Mutating a nanobody against a cupin domain protein

The target is an (S)-ureidoglycine aminohydrolase cupin domain-containing protein, and the sequence used here may be just one domain of it.

Target sequence: MVKFDKKKPTQEELTKLGVKEWGTWTKEVSEFPWEYDSKETFYVLEGEAEIASEGETISFGPGDLVTCYSGLKCTWNVKKPIKKHYRFGD

The site lies mostly on beta strands. It combines aromatic residues (W25, F32, W34, W76, Y86 and F88) with the charged E40 and K84, and is bordered by a polar loop carrying D37 and S38. The binder is a nanobody of 119 residues.

Starting nanobody: QVQLVESGGGLVQPGGSLRLSCAASGFTVKHRRMYWVRQAPGKGPEWLSHMSASGSVKKYTDSVKGRFTISRDNAKNTLYLQMNSLKPDDTAVYYCVAEEYMDVDKLYWGQGTQVTVSS

Co-folded model of the target and the binder:
């Protein structure tokens, strides 16, 4: 079962998705638990972080488009202060 | 900036029904996990129900399961609690609470609305 995935979108893809109109979130170096009740897609602008769940880990930084699926229970580990755009659902 | 304003409380006889409303401003209710919490005189807060940001997950504590229903109207940016089969033990101040995005320690509370069930 896919819990999360990551890709490097083209500028054309970002424009079609309307990423600049999504919400914006920032976070300092930290570690915290999170549970995704619904699908979320985010695009990283600055920083570096990873998400760990049930022995799997995904790392991401600027230029990564990451999708976290509904039901994912994880730990976020922000390695460098992060800035991202985010959107819920499809 | 963020505000939550509850309404719809009042005095009701045992067995009656009330519908509480929570009008939100400064954020969109479908972007946050939302809760209903009550506090009876002399007691600590009781977390009754919550709804996920997507709206697809709804949870209830055992004391209200089957009697209370959480819902929302995204067009009105409003959360609801339908309360049926009310009992004197449901007498409390009822609060709407919103979770800050990806910050498990930060919550926004409304002012509360009084519900009194008298026998």
């Amino acid at each position: 079962m896919v819990k999360f995935d990551k890709k490097k979108p083209t500028q054309e893809e970002l424009t079609k998705l309307g990423v600049k109109e999504w919400g914006t979130w920032t976070k300092e170096v930290s570690e915290f638990p999170w549970e995704y009740d619904s699908k979320e897609t985010f695009y990283v602008l600055e920083g570096e972080a990873e998400i760990a769940s049930e022995g799997e880990t995904i790392s991401f930084g600027p230029g990564d488009l990451v999708t976290c699926y509904s039901g994912l229970k994880c730990t976020w580990n922000v390695k460098k202060p992060i800035k991202k755009h985010y959107r819920f659902g499809d | 900036q963020v505000q939550l304003v509850e309404s719809g409380g009042g005095l009701v006889q045992p067995g009656g029904s009330l519908r509480l409303s929570c009008a939100a401003s400064g954020f969109t209710v479908k972007h946050r996990r939302m809760y209903w919490v009550r506090q009876a005189p002399g007691k600590g807060p009781e977390w009754l129900s919550h709804m996920s940001a997507s709206g697809s997950v709804k949870k209830y504590t055992d004391s209200v399961k089957g009697r209370f229903t959480i819902s929302r109207d995204n067009a009105k940016n409003t959360l609801y609690l339908q309360m049926n089969s009310l009992k004197p033990d449901d007498t409390a101040v009822y609060y709407c609470v919103a979770e800050e995005y990806m910050d498990v320690d930060k919550l926004y509370w409304g002012q509360g609305t009084q519900v009194t069930v008298s026998s």

Positions are counted sequentially along each chain, without an antibody numbering scheme. Every structure and binding effect described here is computed rather than measured.

In the starting model, the binder's CDR3 rests on the aromatic surface through E99, Y101, M102 and V104. In CDR1, H31 lies against target F88 and R33 forms a salt bridge with target D37, while S52 and S54 of CDR2 sit along the polar loop. Each round mutates the parent sequence, meaning the best design up to that point.

Round 1. The mutations are R to Y at position 33, A to S at position 53 and V to F at position 104. Predicted binding of the target deteriorates. In the parent, R33 pairs with target D37, A53 grazes target S38 and V104 rests on target W34. The variant cannot be placed on the target with confidence, so its contacts are unknown. Losing the positive charge or crowding W34 with a larger ring could each be responsible. The parent is kept.

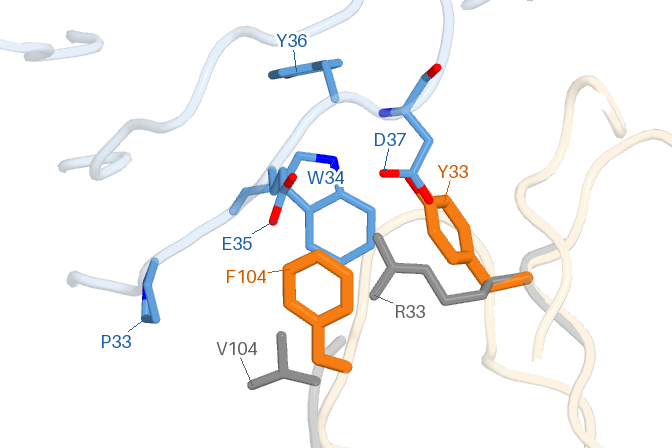
V to F at position 104 and R to Y at position 33, laid onto the parent's pose near target P33, W34, E35, Y36 and D37, with old side chains gray, new ones orange and target residues blue. The close-ups each come from a single predicted structure, whose polar contacts are dashed; the discussion ignores those that don't recur across predictions.

Round 2. If V to P at position 104 is applied, binding is expected to go up. The CDR3 valine touches only target W34, whereas proline lies against target F32 and P33 as well. Its compact ring probably suits this aromatic surface, and its restricted backbone may help hold the loop in shape. P104 enters the parent sequence.

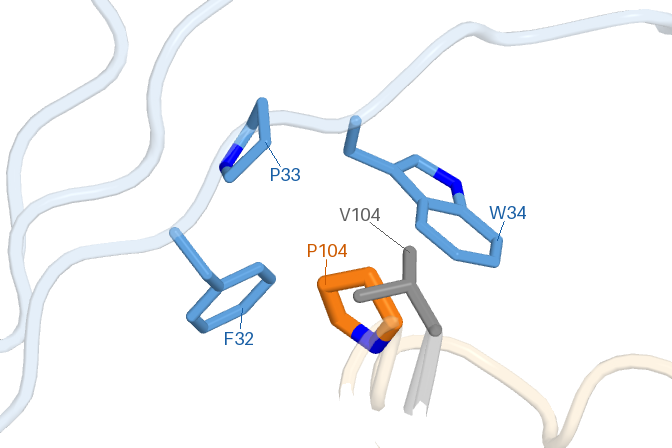
V to P at position 104, with target F32, P33 and W34.

Round 3. With R to I at position 33, binding is presumably reduced. In the current parent, this CDR1 arginine forms salt bridges with target E35 and D37. Isoleucine, short and uncharged, makes no lasting contact. The binder's S54 gains hydrogen bonds to target D37 and its Y101 backbone gains one to target W25, but S52 leaves D37, and E99 and P104 come off target W34. The charge pairing therefore seems to help seat the neighboring loops too. R33 stays.

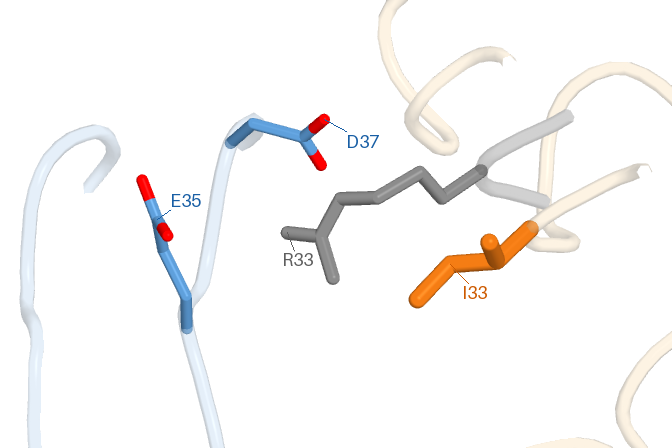
R to I at position 33, with target E35 and D37.

Round 4. For the variant with E to Q at position 99 and M to G at position 102, predicted affinity goes down. The binder's M102 nestles among target W25, F32, W34 and W76, and glycine offers only a backbone hydrogen bond to target K27. Q99 merely brushes W34, where E99 packs against it, and P104 loses F32. New contacts from binder H31 to target Y86 and binder S54 to target S38 evidently do not compensate. Removing the methionine is the likelier cause, though this round cannot separate the mutations. Neither is kept.

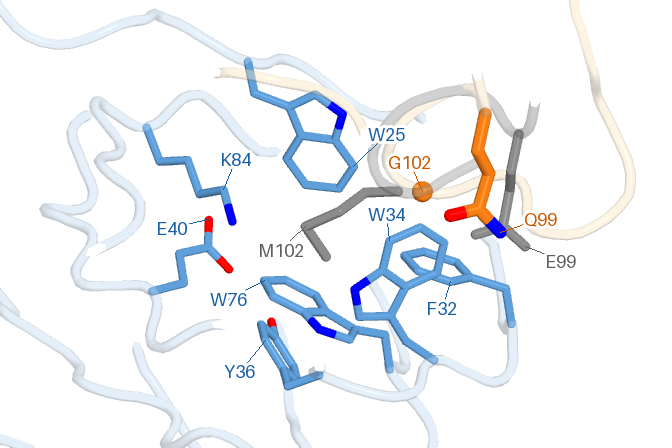
M to G at position 102 and E to Q at position 99, with target residues including W25, F32, W34 and W76.

Round 5. After V to T at position 57 and E to Q at position 99, predicted binding improves. Position 57 in CDR2 has no stable target contact with either residue, and position 99 packs against target W34 with both. The contacts do not explain the gain. A neutral amide may be more comfortable than a carboxylate beside an aromatic ring, but the threonine could matter just as much. Both mutations join the parent sequence.

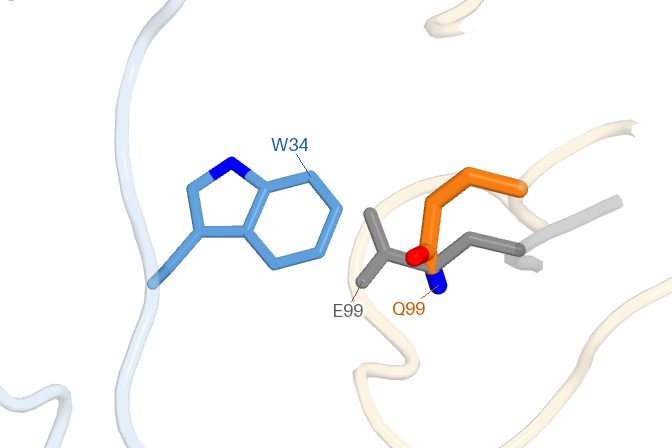
E to Q at position 99, with target W34.

Round 6. If M to G at position 102 is applied alone, binding is expected to go down sharply. Packing against target W25, F32, W34 and W76 again gives way to a backbone hydrogen bond with target K27. The binder's A53 and S54 gain hydrogen bonds to target S38, while its R33 loses the salt bridge to target E35. This isolates the mutation suspected in round 4. A flexible, nonpolar side chain can mold itself to a cluster of rings, and glycine presumably leaves that space empty while loosening the loop. M102 stays.

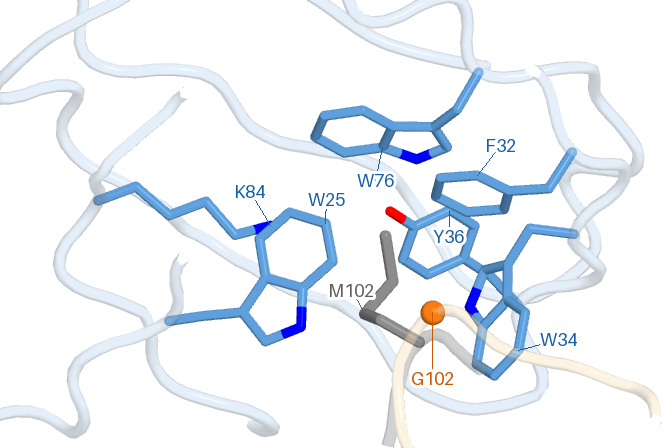
M to G at position 102, with target W25, F32, W34, Y36, W76 and K84.

Round 7. With E to L at position 100, binding is presumably much reduced. The CDR3 glutamate hardly touches target W34, yet the leucine variant has no reliable pose. So slight a contact cannot account for the result. E100 may support the loop conformation that presents Y101 and M102, although that is conjecture. The parent is unchanged.

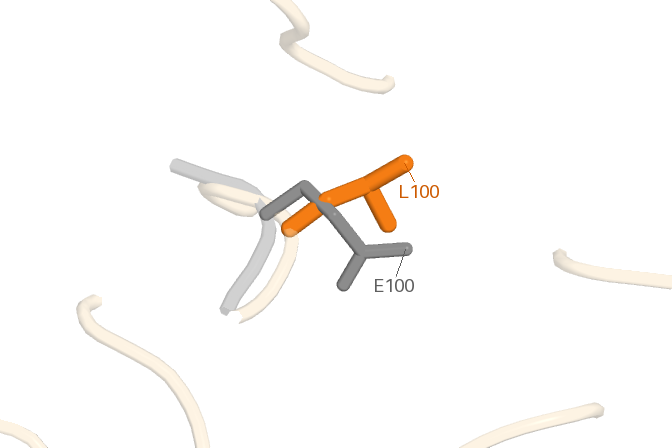
E to L at position 100, with no target residue near enough to be drawn.

Round 8. For R to Y at position 32, T to V at position 57 and Q to E at position 99, predicted affinity goes down. The binder's position 32 stays clear of the target, V57 now leans on target D37, and position 99 still packs on target W34. Binder H31 loses target F88, and R33 exchanges its salt bridge with target E35 for a hydrogen bond to that residue's backbone. Undoing round 5 plausibly contributes, but the tyrosine's share is unknown. The parent is kept.

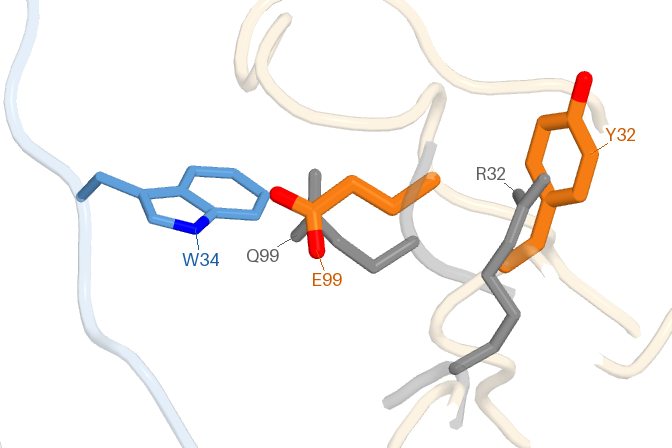
Q to E at position 99 and R to Y at position 32, with target W34.

Round 9. After Q to L at position 99 and Y to G at position 101, predicted binding deteriorates greatly. In the parent, Q99 rests on target W34, while Y101 packs against target W25, E40, K84, Y86 and F88 and hydrogen bonds to E40 and K84. No dependable pose emerges for the variant. Tyrosine suits this spot because it has a ring for the aromatic walls and a hydroxyl for the charged pair. Its removal is the probable cause, although the leucine is not tested separately. Both mutations are dropped.

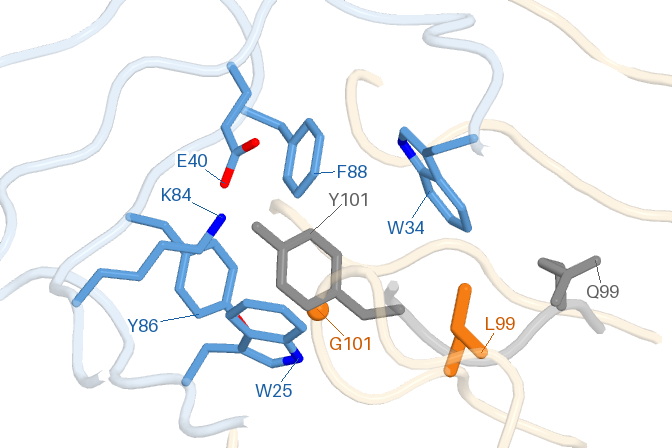
Y to G at position 101 and Q to L at position 99, with target W25, W34, E40, K84, Y86 and F88.

Round 10. If R to K at position 33 and Y to R at position 101 are applied, binding is expected to go down steeply. The parent's R33 pairs with target E35 and D37, and its Y101 sits by target E40 and K84, but the variant's placement is too uncertain to read. Arginine at 101 could in principle pair with E40, yet it would bring positive charge close to K84 and lacks an aromatic ring. The lysine may add to the loss. The parent stands.

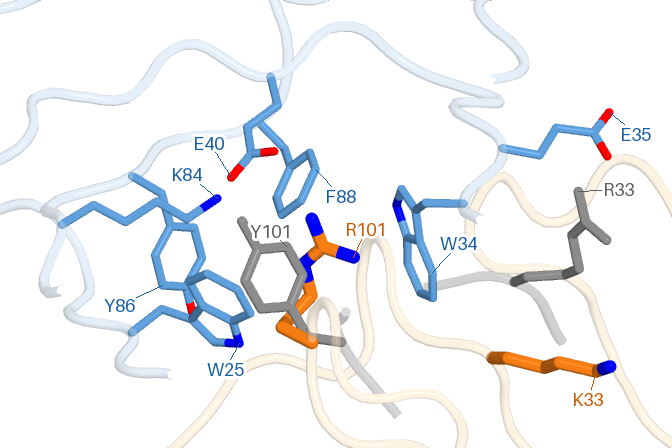
Y to R at position 101 and R to K at position 33, with target residues including W25, E35, E40, K84, Y86 and F88.

Round 11. With S to G at position 54 and S to D at position 56, binding is presumably enhanced. In CDR2, S54 packs on target S38 and hydrogen bonds to the backbone of target D37, while S56 has no regular partner. In the variant, the G54 backbone, D56 and S52 all hydrogen bond to S38. Binder H31 gains packing and a hydrogen bond with target Y86, although R33 loses its salt bridge to target E35. Glycine may let the turn settle closer, with aspartate accepting a hydrogen bond from the target serine. The credit belongs to the pair, and both are carried forward.

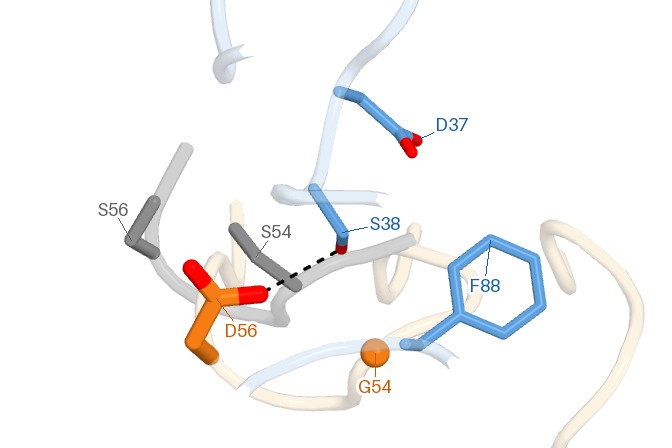
S to G at position 54 and S to D at position 56, with target D37, S38 and F88.

Round 12. For H to I at position 31 and A to W at position 53, predicted affinity goes down a long way. The binder's I31 still touches target F88 but loses histidine's packing and hydrogen bond with target Y86. A53 rests on F88, and W53 also reaches target W34 and forms a backbone hydrogen bond to target D37. The wider contact does not rescue the variant. Tryptophan may be too bulky here, the missing histidine may be costly, or both. The parent is kept.

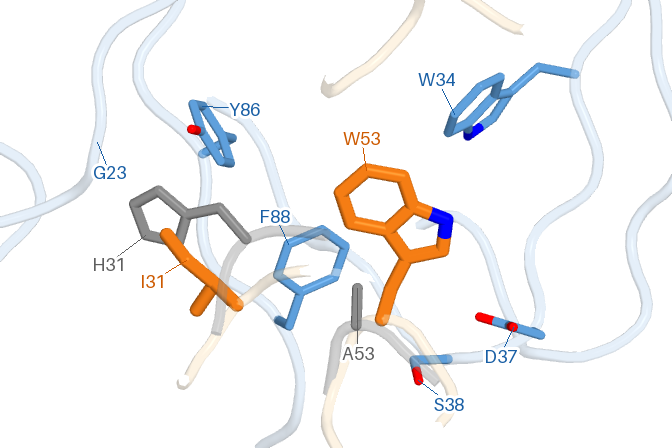
A to W at position 53 and H to I at position 31, with target residues including W34, D37, S38, Y86 and F88.

Round 13. After S to D at position 52, G to Y at position 55 and P to S at position 104, predicted binding deteriorates markedly. The binder's S52 packs on target D37 and hydrogen bonds to target S38, whereas D52 only skims them, perhaps repelled by D37. G55 scarcely meets S38, while Y55 lies against it and reaches target G89 and D90. S104 keeps target W34 but loses F32 and P33. Binder A53 gains a backbone hydrogen bond to S38 as G54 loses its own, and H31 loses its Y86 hydrogen bond and F88 packing on the target. With all three CDRs disturbed, no single mutation can be blamed. None is kept.

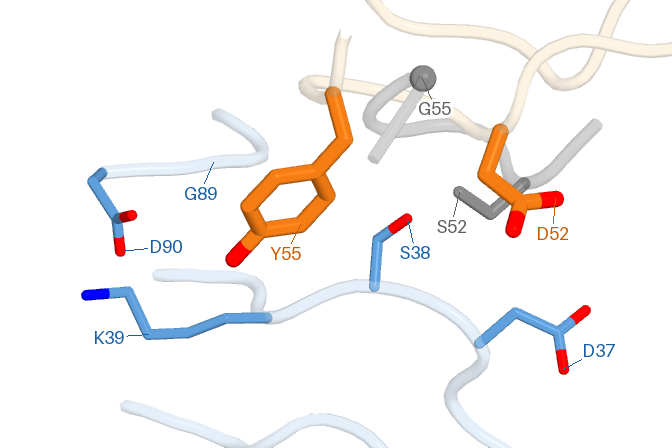
G to Y at position 55 and S to D at position 52, with target D37, S38, K39, G89 and D90.

Round 14. If R to K at position 33 and D to Y at position 103 are applied, binding is expected to go down. The binder's R33 packs and forms a salt bridge with target D37, which K33 barely reaches. In CDR3, D103 grazes target W34, while Y103 rests on target K27. Lysine keeps the charge but lacks arginine's reach and flat hydrogen-bonding group, which may explain the loss, though the tyrosine could contribute. The parent is unchanged.

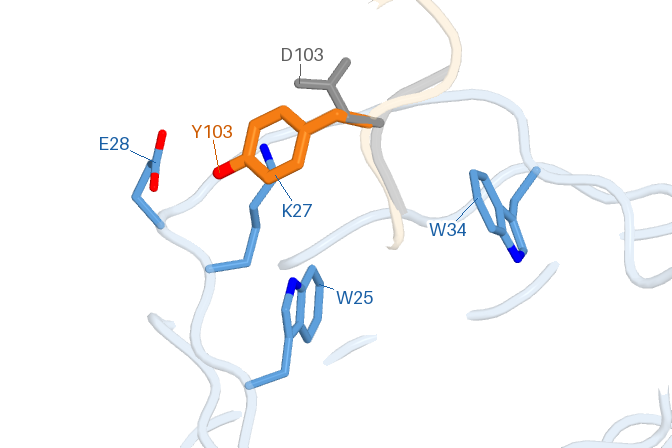
D to Y at position 103, with target W25, K27, E28 and W34.

Round 15. With K to S at position 30, T to N at position 57 and L to Y at position 107, binding is presumably enhanced. The binder's position 30 only brushes target F88 before and after, and position 107 stays off the target. T57 is at the edge of contact with target D37, whereas N57 hydrogen bonds to the D37 backbone and to target S70. An amide can both donate and accept hydrogen bonds, which suits these polar loops. N57 is the most plausible source of the gain, but it is not isolated. All three enter the parent sequence.

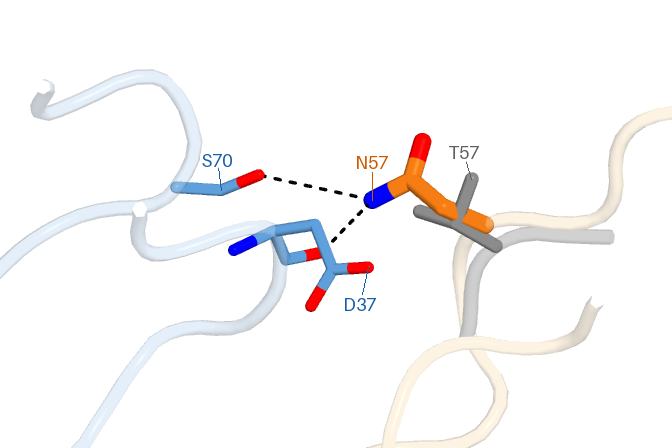
T to N at position 57, with target D37 and S70.

Round 16. For H to W at position 31, Y to G at position 101 and P to L at position 104, predicted affinity goes down severely. These mutations replace the binder's H31 at target Y86 and F88, its Y101 at target E40, K84 and the surrounding rings, and its P104 at target P33 and W34. The variant finds no trustworthy pose. That echoes the other variants lacking Y101, although the tryptophan and leucine may also hurt. The parent is kept.

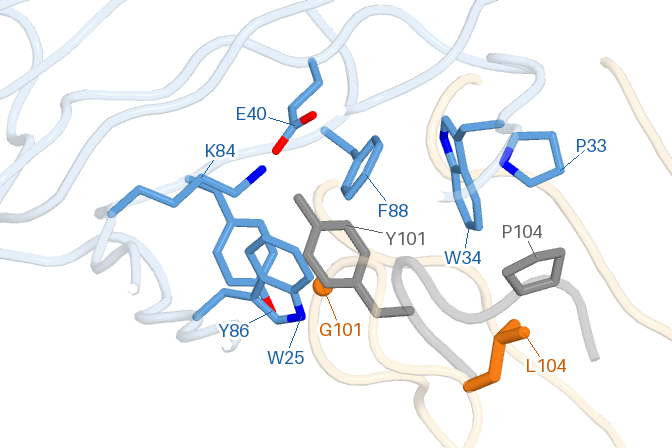
Y to G at position 101 and P to L at position 104, with target W25, P33, W34, E40, K84, Y86 and F88.

The best design overall comes from round 15. It differs from the start by carrying S30, G54, D56, N57, Q99, P104 and Y107. It is predicted to bind far better than the starting nanobody, and its interface is modelled with confidence.

Final nanobody: QVQLVESGGGLVQPGGSLRLSCAASGFTVSHRRMYWVRQAPGKGPEWLSHMSAGGDNKKYTDSVKGRFTISRDNAKNTLYLQMNSLKPDDTAVYYCVAQEYMDPDKYYWGQGTQVTVSS

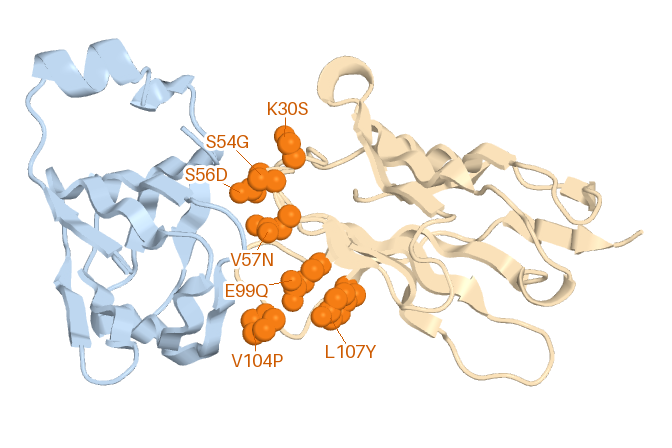
The whole final complex, with the target pale blue, the binder pale orange and side chains that differ from the start shown as orange spheres.

On this target, the predictions favor a CDR3 that fills the aromatic surface. They favor tyrosine at binder position 101, reaching target E40 and K84 from among W25, Y86 and F88, although it is never mutated alone. Methionine at 102 fits among target W25, F32, W34 and W76, and proline at 104 covers target P33 and W34. Glutamine at 99 also rests on W34, with its benefit seen only alongside another mutation.

Around that core, the predictions favor polar partners. In CDR1 these are arginine at 33 for target D37 and histidine at 31 for target Y86 and F88. In CDR2, S52, G54 and D56 hydrogen bond to target S38, the small A53 rests on F88, and N57 links the target's D37 backbone and S70.

The predictions disfavor glycine at 102, isoleucine at 33 and leucine at 100, despite that last position's slight contact. Less certainly, because the evidence comes from combined mutations, they disfavor replacing Y101 or H31, lysine at 33, an acid at 52 beside target D37, and large aromatic residues at 53 or 55.